The nanobody covered a surface of the RelE toxin, from the RelE/RelB toxin-antitoxin system of Pseudomonadota, made up of one face of a helix, a β-strand and the neighbouring loops. CDR2 lay against the helix, CDR3 ran along the strand, and framework residues met the target on either side. Every structure and binding outcome described here was predicted by computation rather than measured.

The target sequence was: MLTTITELPEYIKRADSLLTDFERRAVIDYLAEHPLAGDVMEGTGGIRKLRWGRGSKGKSGGVRVIYYYHDQRIPLYLLTMFGKGERANLSKADRNALSRLVSILVRTALEVNHG

The starting nanobody sequence was: QVQLVESGGGLVQPGGSLRLSCAASGFRGGISSPPMVGWFRQAPGQGLEAVAAILKVRGRTYYADSVKGRFTISRDNSKNTLYLQMNSLRAEDTAVYYCAAPRPEGGPSEVVYEYWGQGTLVTVSS

Here is the predicted structure of the unmutated complex.
Amino acid sequence: MLTTITELPEYIKRADSLLTDFERRAVIDYLAEHPLAGDVMEGTGGIRKLRWGRGSKGKSGGVRVIYYYHDQRIPLYLLTMFGKGERANLSKADRNALSRLVSILVRTALEVNHG
Amino acid sequence: QVQLVESGGGLVQPGGSLRLSCAASGFRGGISSPPMVGWFRQAPGQGLEAVAAILKVRGRTYYADSVKGRFTISRDNSKNTLYLQMNSLRAEDTAVYYCAAPRPEGGPSEVVYEYWGQGTLVTVSS
């Protein structure tokens, strides 16, 4: 059973800007097969980072895909994406904001599954 | 040292077929060890386009919409070789084709193509 993937609005906006349709589908399929592939970001309660793209070749240069995966009970949430040169690391404020968003998403998803 | 060498390009008429090969060396664990390997192409005066890719796990394949149904990516682990079978070729398939792979030491959290071959030219001309 493949993991259900949900793209959040900020992710959609960023992906439209940074990736081709081919690359967007490839990222989704990769994470559906490997939901634990990304490295857990310290201090975020389980938010993960996946590096994706072309290294020194190509226009995009690569991206960082920010996502959350709890387990197969709820969707894997694609939260946001950054280009290689945009940010080296998420700020503490960014990490806190993403953790709050994730808490809401998980609570809502678990309440729907119970209801 | 990781090295990728493409071959099999050439001149072909529209509707024809070609099979590209990408011989890999220096990969620890062979061509199947990176989490994903793939083919890219660059037409004259155009940017680089991802054509096809194959995942390490289960061998799942991906294709650009422009080549779906005509191209097939595959690999032969015993020969350390990645292939691109190109059928029903069209003039717009004319390009230099490159194979690419991530670093062998990269973990599953990095699907970043750091190694590239020199390319092989495919010309489709009537």
């Amino acid at each position: 059973m493949l993991t259900t993937i949900t793209e959040l609005p900020e992710y959609i906006k960023r992906a439209d800007s940074l990736l081709t349709d081919f690359e967007r589908r490839a990222v989704i399929d990769y994470l559906a097969e490997h939901p634990l592939a990304g490295d857990v970001m310290e201090g975020t309660g389980g938010i993960r980072k996946l590096r994706w793209g072309r290294g020194s070749k190509g226009k995009s240069g690569g991206v960082r895909v920010i996502y959350y995966y709890h387990d197969q009970r709820i969707p894997l949430y694609l939260l946001t994406m950054f280009g290689k040169g945009e940010r080296a690391n998420l700020s503490k404020a960014d990490r806190n904001a993403l953790s709050r968003l994730v808490s809401i998403l998980v609570r809502t998803a678990l309440e729907v599954n119970h209801g | 040292q990781v090295q990728l060498v493409e071959s099999g390009g050439g001149l072909v008429q529209p509707g024809g077929s070609l099979r590209l090969s990408c011989a890999a060396s220096g990969f620890r664990g062979g061509i199947s060890s990176p989490p994903m390997v793939g083919w890219f192409r660059q037409a004259p005066g155009q940017g680089l386009e991802a054509v096809a890719a194959i995942l390490k796990v289960r061998g799942r394949t991906y294709y650009a919409d422009s080549v779906k149904g005509r191209f097939t990516i595959s690999r032969d682990n015993s020969k350390n070789t990645l292939y691109l079978q190109m059928n029903s070729l069209r003039a717009e398939d004319t390009a230099v084709y490159y194979c690419a792979a991530p670093r062998p030491e990269g973990g599953p959290s990095e699907v970043v193509y750091e190694y590239w071959g020199q390319g092989t030219l495919v010309t489709v001309s009537s």

Residues were numbered sequentially along each chain, without an antibody numbering scheme. Each design was made from the best sequence so far, called the parent sequence, and compared with it.

The first design made the change P108M in CDR3, where the proline rested against target A37 and formed a backbone hydrogen bond to target Y30. The prediction was that, with this change, the nanobody would bind better. Methionine kept both interactions and also lay against target Y30 and H34, probably because its longer, flexible side chain could reach aromatic surface that proline could not. P108M entered the parent sequence.

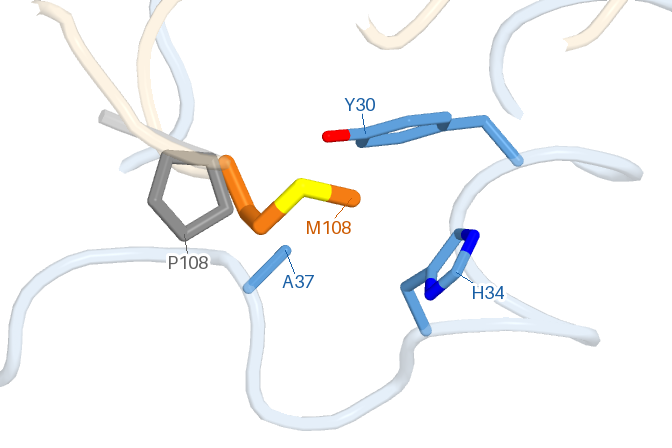
Binder change P108M beside target Y30, H34 and A37, with the old side chain in gray, the new one in orange and target residues in blue. Each close-up shows one of several predicted models, with close polar atoms joined by dashes; the text goes by what most predictions agree on, which may be fewer bonds.

In CDR2, R60N replaced an arginine that formed a salt bridge with target D29. Our model estimated that binding was about the same. The asparagine only grazed target E33, which suggested that the lost salt bridge had contributed little overall, as is common for charge pairs that compete with water. The change was not kept.

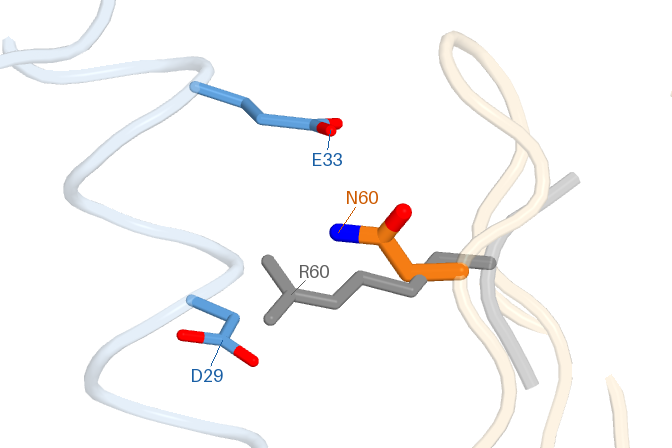
Binder change R60N with target D29 and E33.

The next design combined E105D, M108S, S109G and V112I in CDR3. E105 had no steady contact, M108 covered target Y30, H34 and A37, and V112 touched target R51 and W52. S109 paired its backbone with target A37 and R51, touched G38 and hydrogen-bonded to D39. Relative to the parent sequence, predicted binding deteriorated. S108 only brushed target D39 and G109 kept just the backbone bonds, while I112 added target G53 and D105 remained free. Lost contacts at binder positions 108 and 109 were a plausible cause, although no change was isolated.

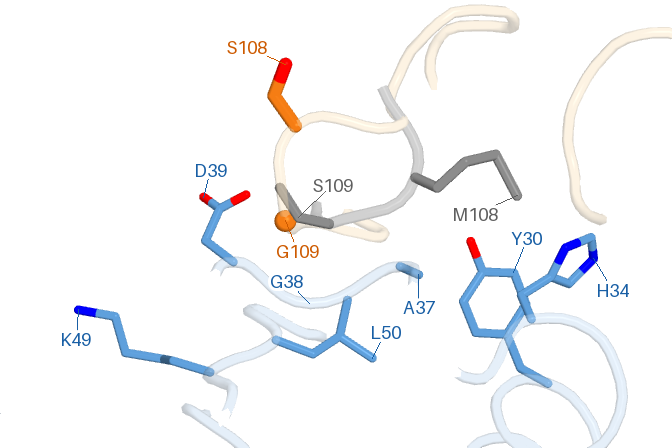
Binder changes S109G and M108S with target Y30, H34, A37, G38 and D39.

A53V, L55I and R60Q in CDR2 were then joined with S109D. Along the target helix, binder A53 had touched F22, L55 had grazed E33 and R60 had paired with D29, while binder S109 had bonded to target D39. Carrying these changes, the modelled complex appeared far less stable than that of the parent sequence. The nanobody could not be placed reliably, so no new contacts could be read. Repulsion between the new aspartate and target D39 was one possible contributor.

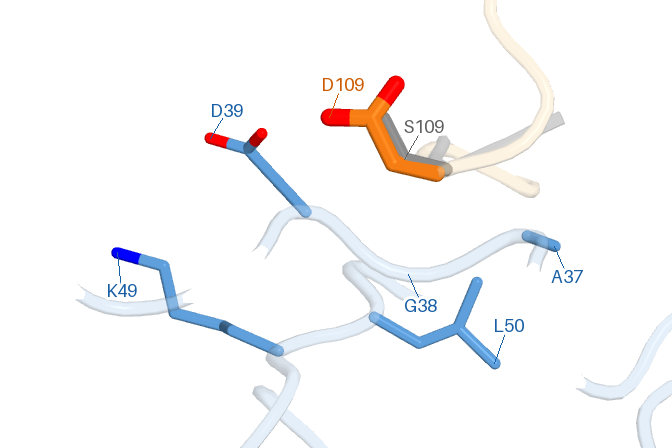
Binder change S109D with target A37, G38, D39, K49 and L50.

S109G was next made alone, at the serine that met target G38 and D39 and paired with the target backbone. With this change applied, predicted binding was greatly reduced, and no dependable binding arrangement emerged. Glycine lacks the hydroxyl and loosens the backbone, so the serine may have both anchored and shaped this part of CDR3. Why the earlier combination containing S109G suffered less was unclear.

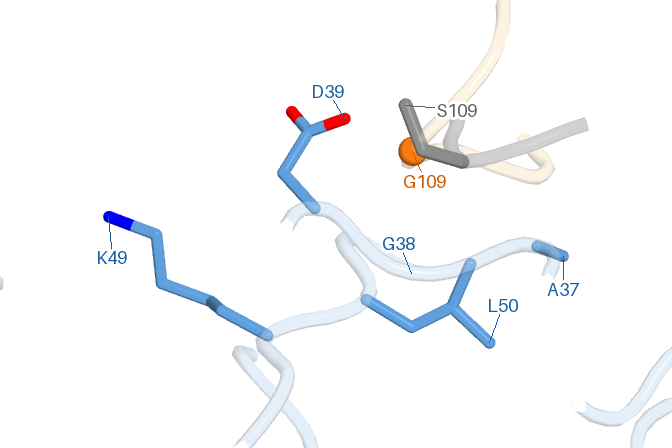
Binder change S109G with target A37, G38, D39, K49 and L50.

Another design paired S109N, at the same partner of target D39, with E114D, at a glutamate that lightly touched target G55 and S56. With both changes made, the nanobody was expected to bind worse. N109 nevertheless kept the backbone pairing and the hydrogen bond to target D39, D114 still skimmed target G55, and binder Y98 gained contact with target K57. The contacts did not explain the decline.

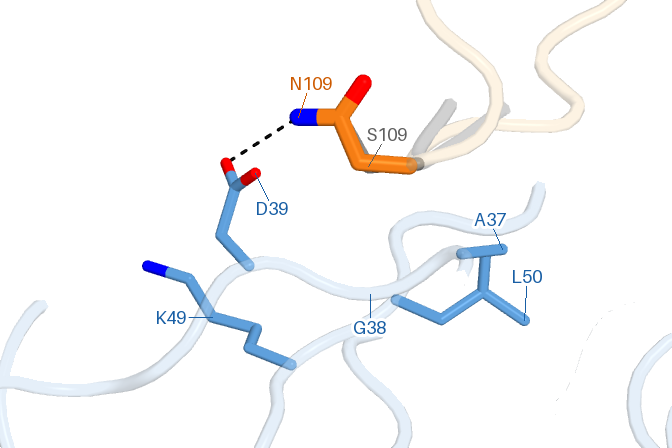
Binder change S109N with target A37, G38, D39, K49 and L50.

The changes P35L, A53D, E110T and V111I spanned all three CDRs. P35 had rested on target Y30 and A53 on target F22, and E110 had formed a salt bridge with target R51. V111 had sat against target Y30 and W52 while pairing with the target strand. Our model estimated that binding was sharply diminished, and it gave no trustworthy placement. A charge beside target F22, the loss of the salt bridge or crowding near target W52 could each have contributed.

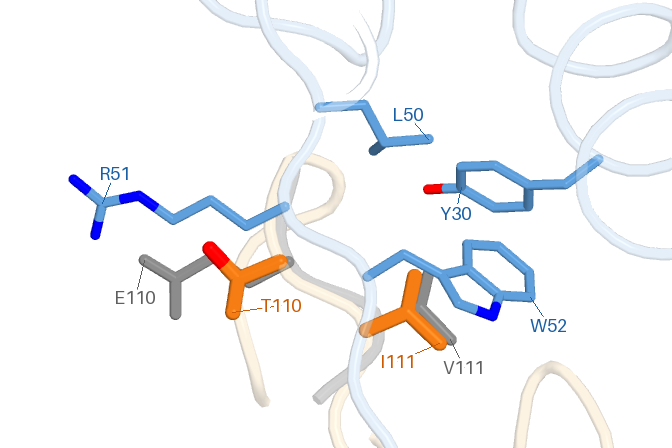
Binder changes V111I and E110T with target Y30, L50, R51 and W52.

In CDR1, R28P and M36L replaced an arginine with no steady contact and a methionine that leaned on target W52. Predicted binding improved relative to the parent sequence. L36 still met target W52, and P28 made no lasting contact. Elsewhere, binder V57, Y62 and Y98 gained contacts with target E33, R25 and K57, respectively. Leucine may have fitted the tryptophan with less loss of flexibility, or proline may have stiffened the loop. Their effects were not separated, and both were carried forward.

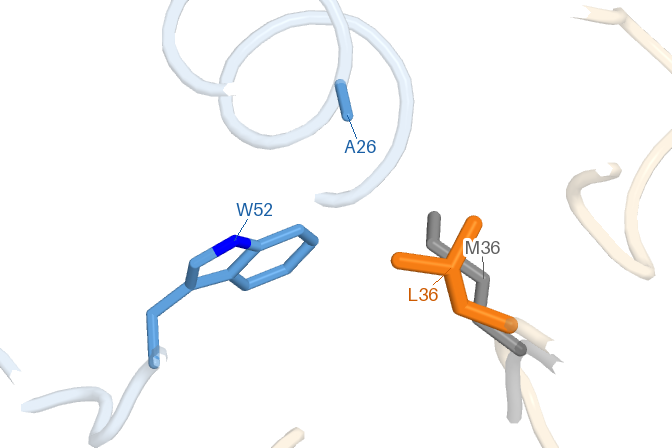
Binder change M36L with target A26 and W52.

M108P, S109G, V112I and E114D followed in CDR3. The methionine had covered target Y30, H34 and A37, the serine had bonded to target D39, the valine had touched target R51 and W52, and the glutamate had skimmed target G55 and S56. The computed complex appeared much less stable than that of the parent sequence. P108 only grazed target D39, G109 retained just its backbone bonds, I112 exchanged target R51 for G53, and D114 had no steady partner. A weaker hold at binder positions 108 and 109 again seemed a likely cause.

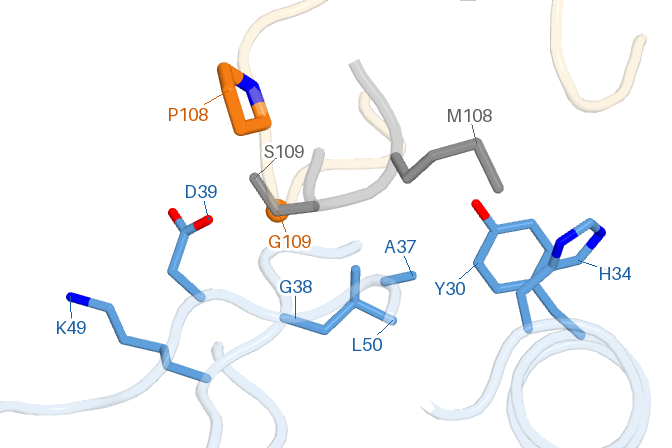
Binder changes S109G and M108P with target Y30, H34, A37, G38 and D39.

A narrower design took only M108P and V112I, altering the methionine beside target Y30 and H34 and the valine beside target R51 and W52. With this pair applied, modelled binding was reduced. P108 kept its backbone bond and target A37 but no longer lay against the two rings, while I112 kept the valine's partners. Binder F40 and L48 also lost their interactions with target R54, and Y113 its backbone bond to target G53, suggesting a shift along the strand.

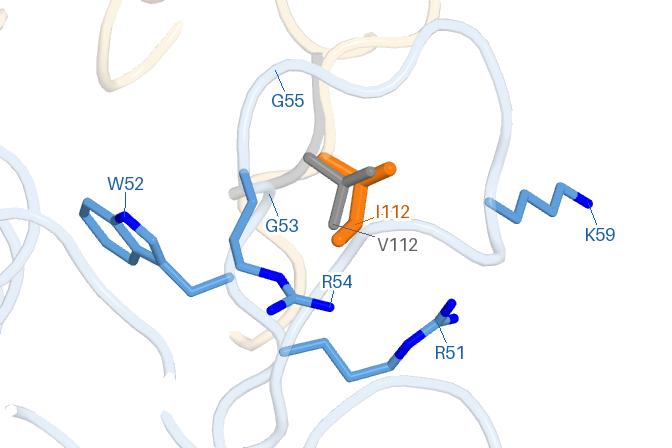
Binder change V112I with target R51, W52, G53 and R54.

V57A and E110D shortened a CDR2 valine that touched target E33 and H34 and the glutamate paired with target R51. The prediction was that this nanobody would bind worse. A57 made only glancing contact with the same residues, whereas D110 preserved the salt bridge. Looser packing on the helix or poorer geometry in the charge pair might have been responsible.

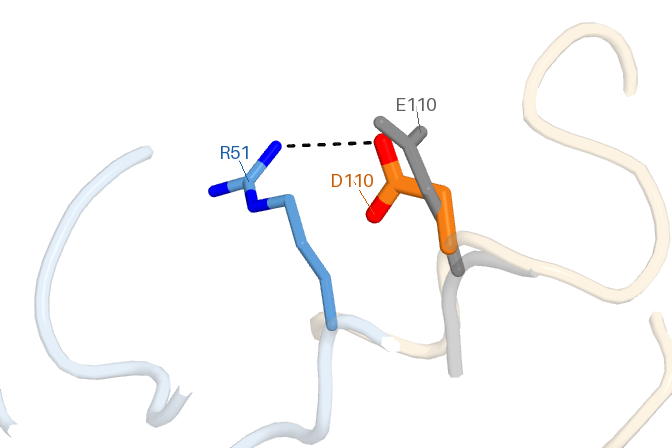
Binder change E110D with target R51.

V57T, R60I, V111I and Y113L were then made together. V57 had met target E33 and H34, R60 target D29, and V111 target Y30 and W52. Y113 had touched target R54 and paired its backbone with target G53. Our model estimated a large loss of binding, and the nanobody's position was too uncertain to assign contacts. Both designs containing V111I had this result, hinting at limited room near the target's aromatic rings, although each carried other changes.

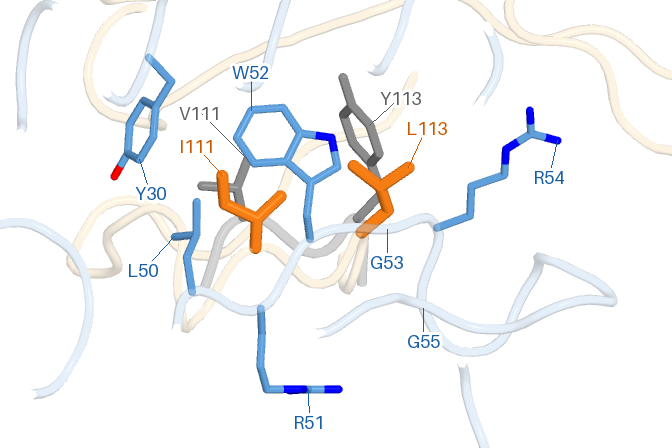
Binder changes V111I and Y113L, laid onto the earlier design's pose, with target Y30, R51, W52, G53 and R54.

V112I was also made by itself, adding a methylene group to the valine that lay against target R51 and W52. Relative to the parent sequence, computed binding deteriorated. Isoleucine kept both partners and reached target G53, while binder Y62 lost contact with target A26. These small differences offered no clear explanation, but showed that an added contact need not be a gain.

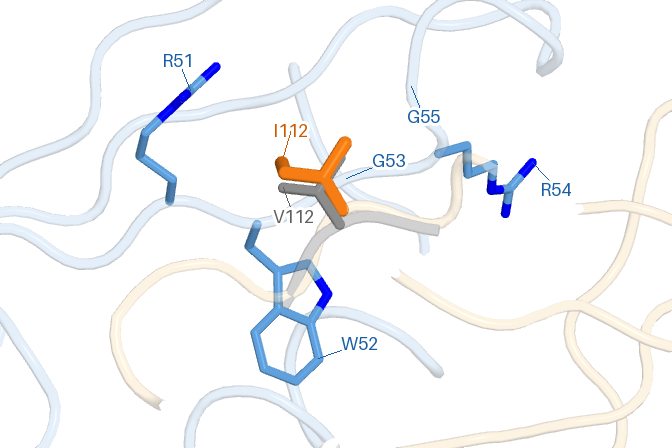
Binder change V112I with target R51, W52, G53, R54 and G55.

M108P alone restored the starting proline where methionine had covered target Y30, H34 and A37. Carrying this change, the predicted complex appeared far less stable. Proline retained only the contact with target A37 and the backbone bond to Y30, and the binder framework lost interactions with target R54 and K57. This agreed with the first design, and suggested that the methionine helped to seat the wider interface.

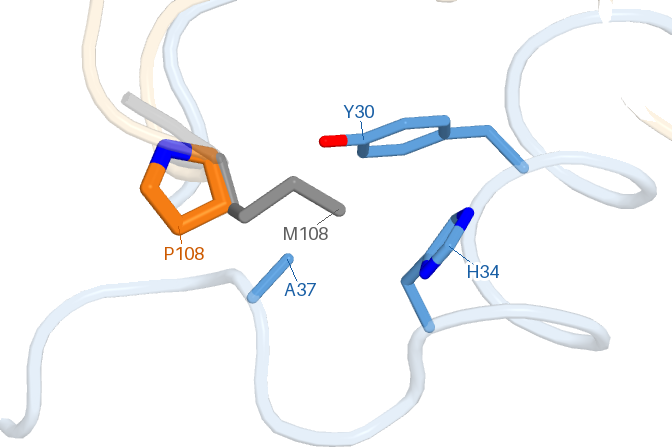
Binder change M108P with target Y30, H34 and A37.

A further design combined G59D, G107T, V112I and E114D. Neither glycine had a steady contact, V112 touched target R51 and W52, and E114 skimmed target G55 and S56. With these changes applied, predicted binding was enhanced, and all were kept. I112 added target G53, but D59, T107 and D114 had no steady partners, and binder V57, Y98 and M108 lost packing against target H34, K57 and Y30, respectively. The contacts did not account for the gain. Since V112I alone had been unfavourable, the benefit probably depended on the other changes, perhaps through loops made less flexible by replacing glycine.

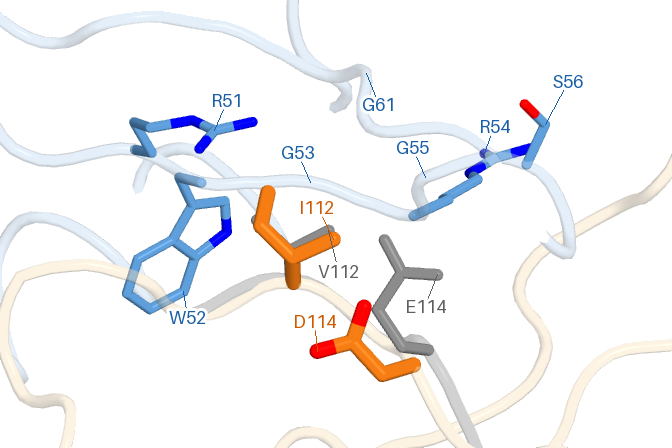
Binder changes V112I and E114D with target R51, W52, G53, G55 and S56.

This design was the best overall, differing from the start by R28P, M36L, G59D, G107T, P108M, V112I and E114D. It was predicted to bind far better than the starting nanobody, with moderate confidence in the modelled interface.

Its sequence was: QVQLVESGGGLVQPGGSLRLSCAASGFPGGISSPPLVGWFRQAPGQGLEAVAAILKVRDRTYYADSVKGRFTISRDNSKNTLYLQMNSLRAEDTAVYYCAAPRPEGTMSEVIYDYWGQGTLVTVSS

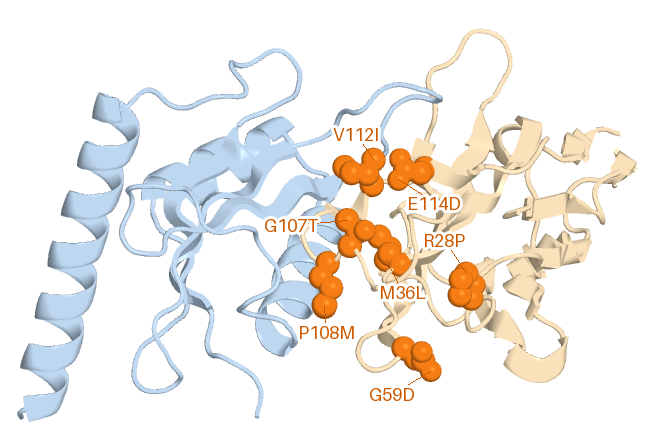
The whole final complex, with the target in pale blue, the binder in pale orange and side chains that differ from the start as orange spheres.

Taken together, the predictions favoured a binder whose CDR3 paired its backbone with target A37, R51 and G53 through positions 109, 111 and 113. The clearest preferences were for a long, nonpolar methionine at binder position 108, near target H34 and A37, and a small, hydrogen-bonding serine at 109, facing target D39. Less directly, they supported glutamate at 110 opposite target R51, a compact valine at 111 against target Y30 and W52, and leucine at 36 beside that tryptophan. On the helix, the favoured designs retained binder A53 and Y62 against target F22 and V57 against target E33, whereas the salt bridge from binder R60 appeared dispensable.

The predictions disfavoured proline at binder position 108 and glycine at 109, and favoured isoleucine at 112 in only one combination. Aspartate or asparagine at 109, larger or charged residues at 53, and isoleucine at 111 also appeared best avoided, although each was seen only alongside other changes.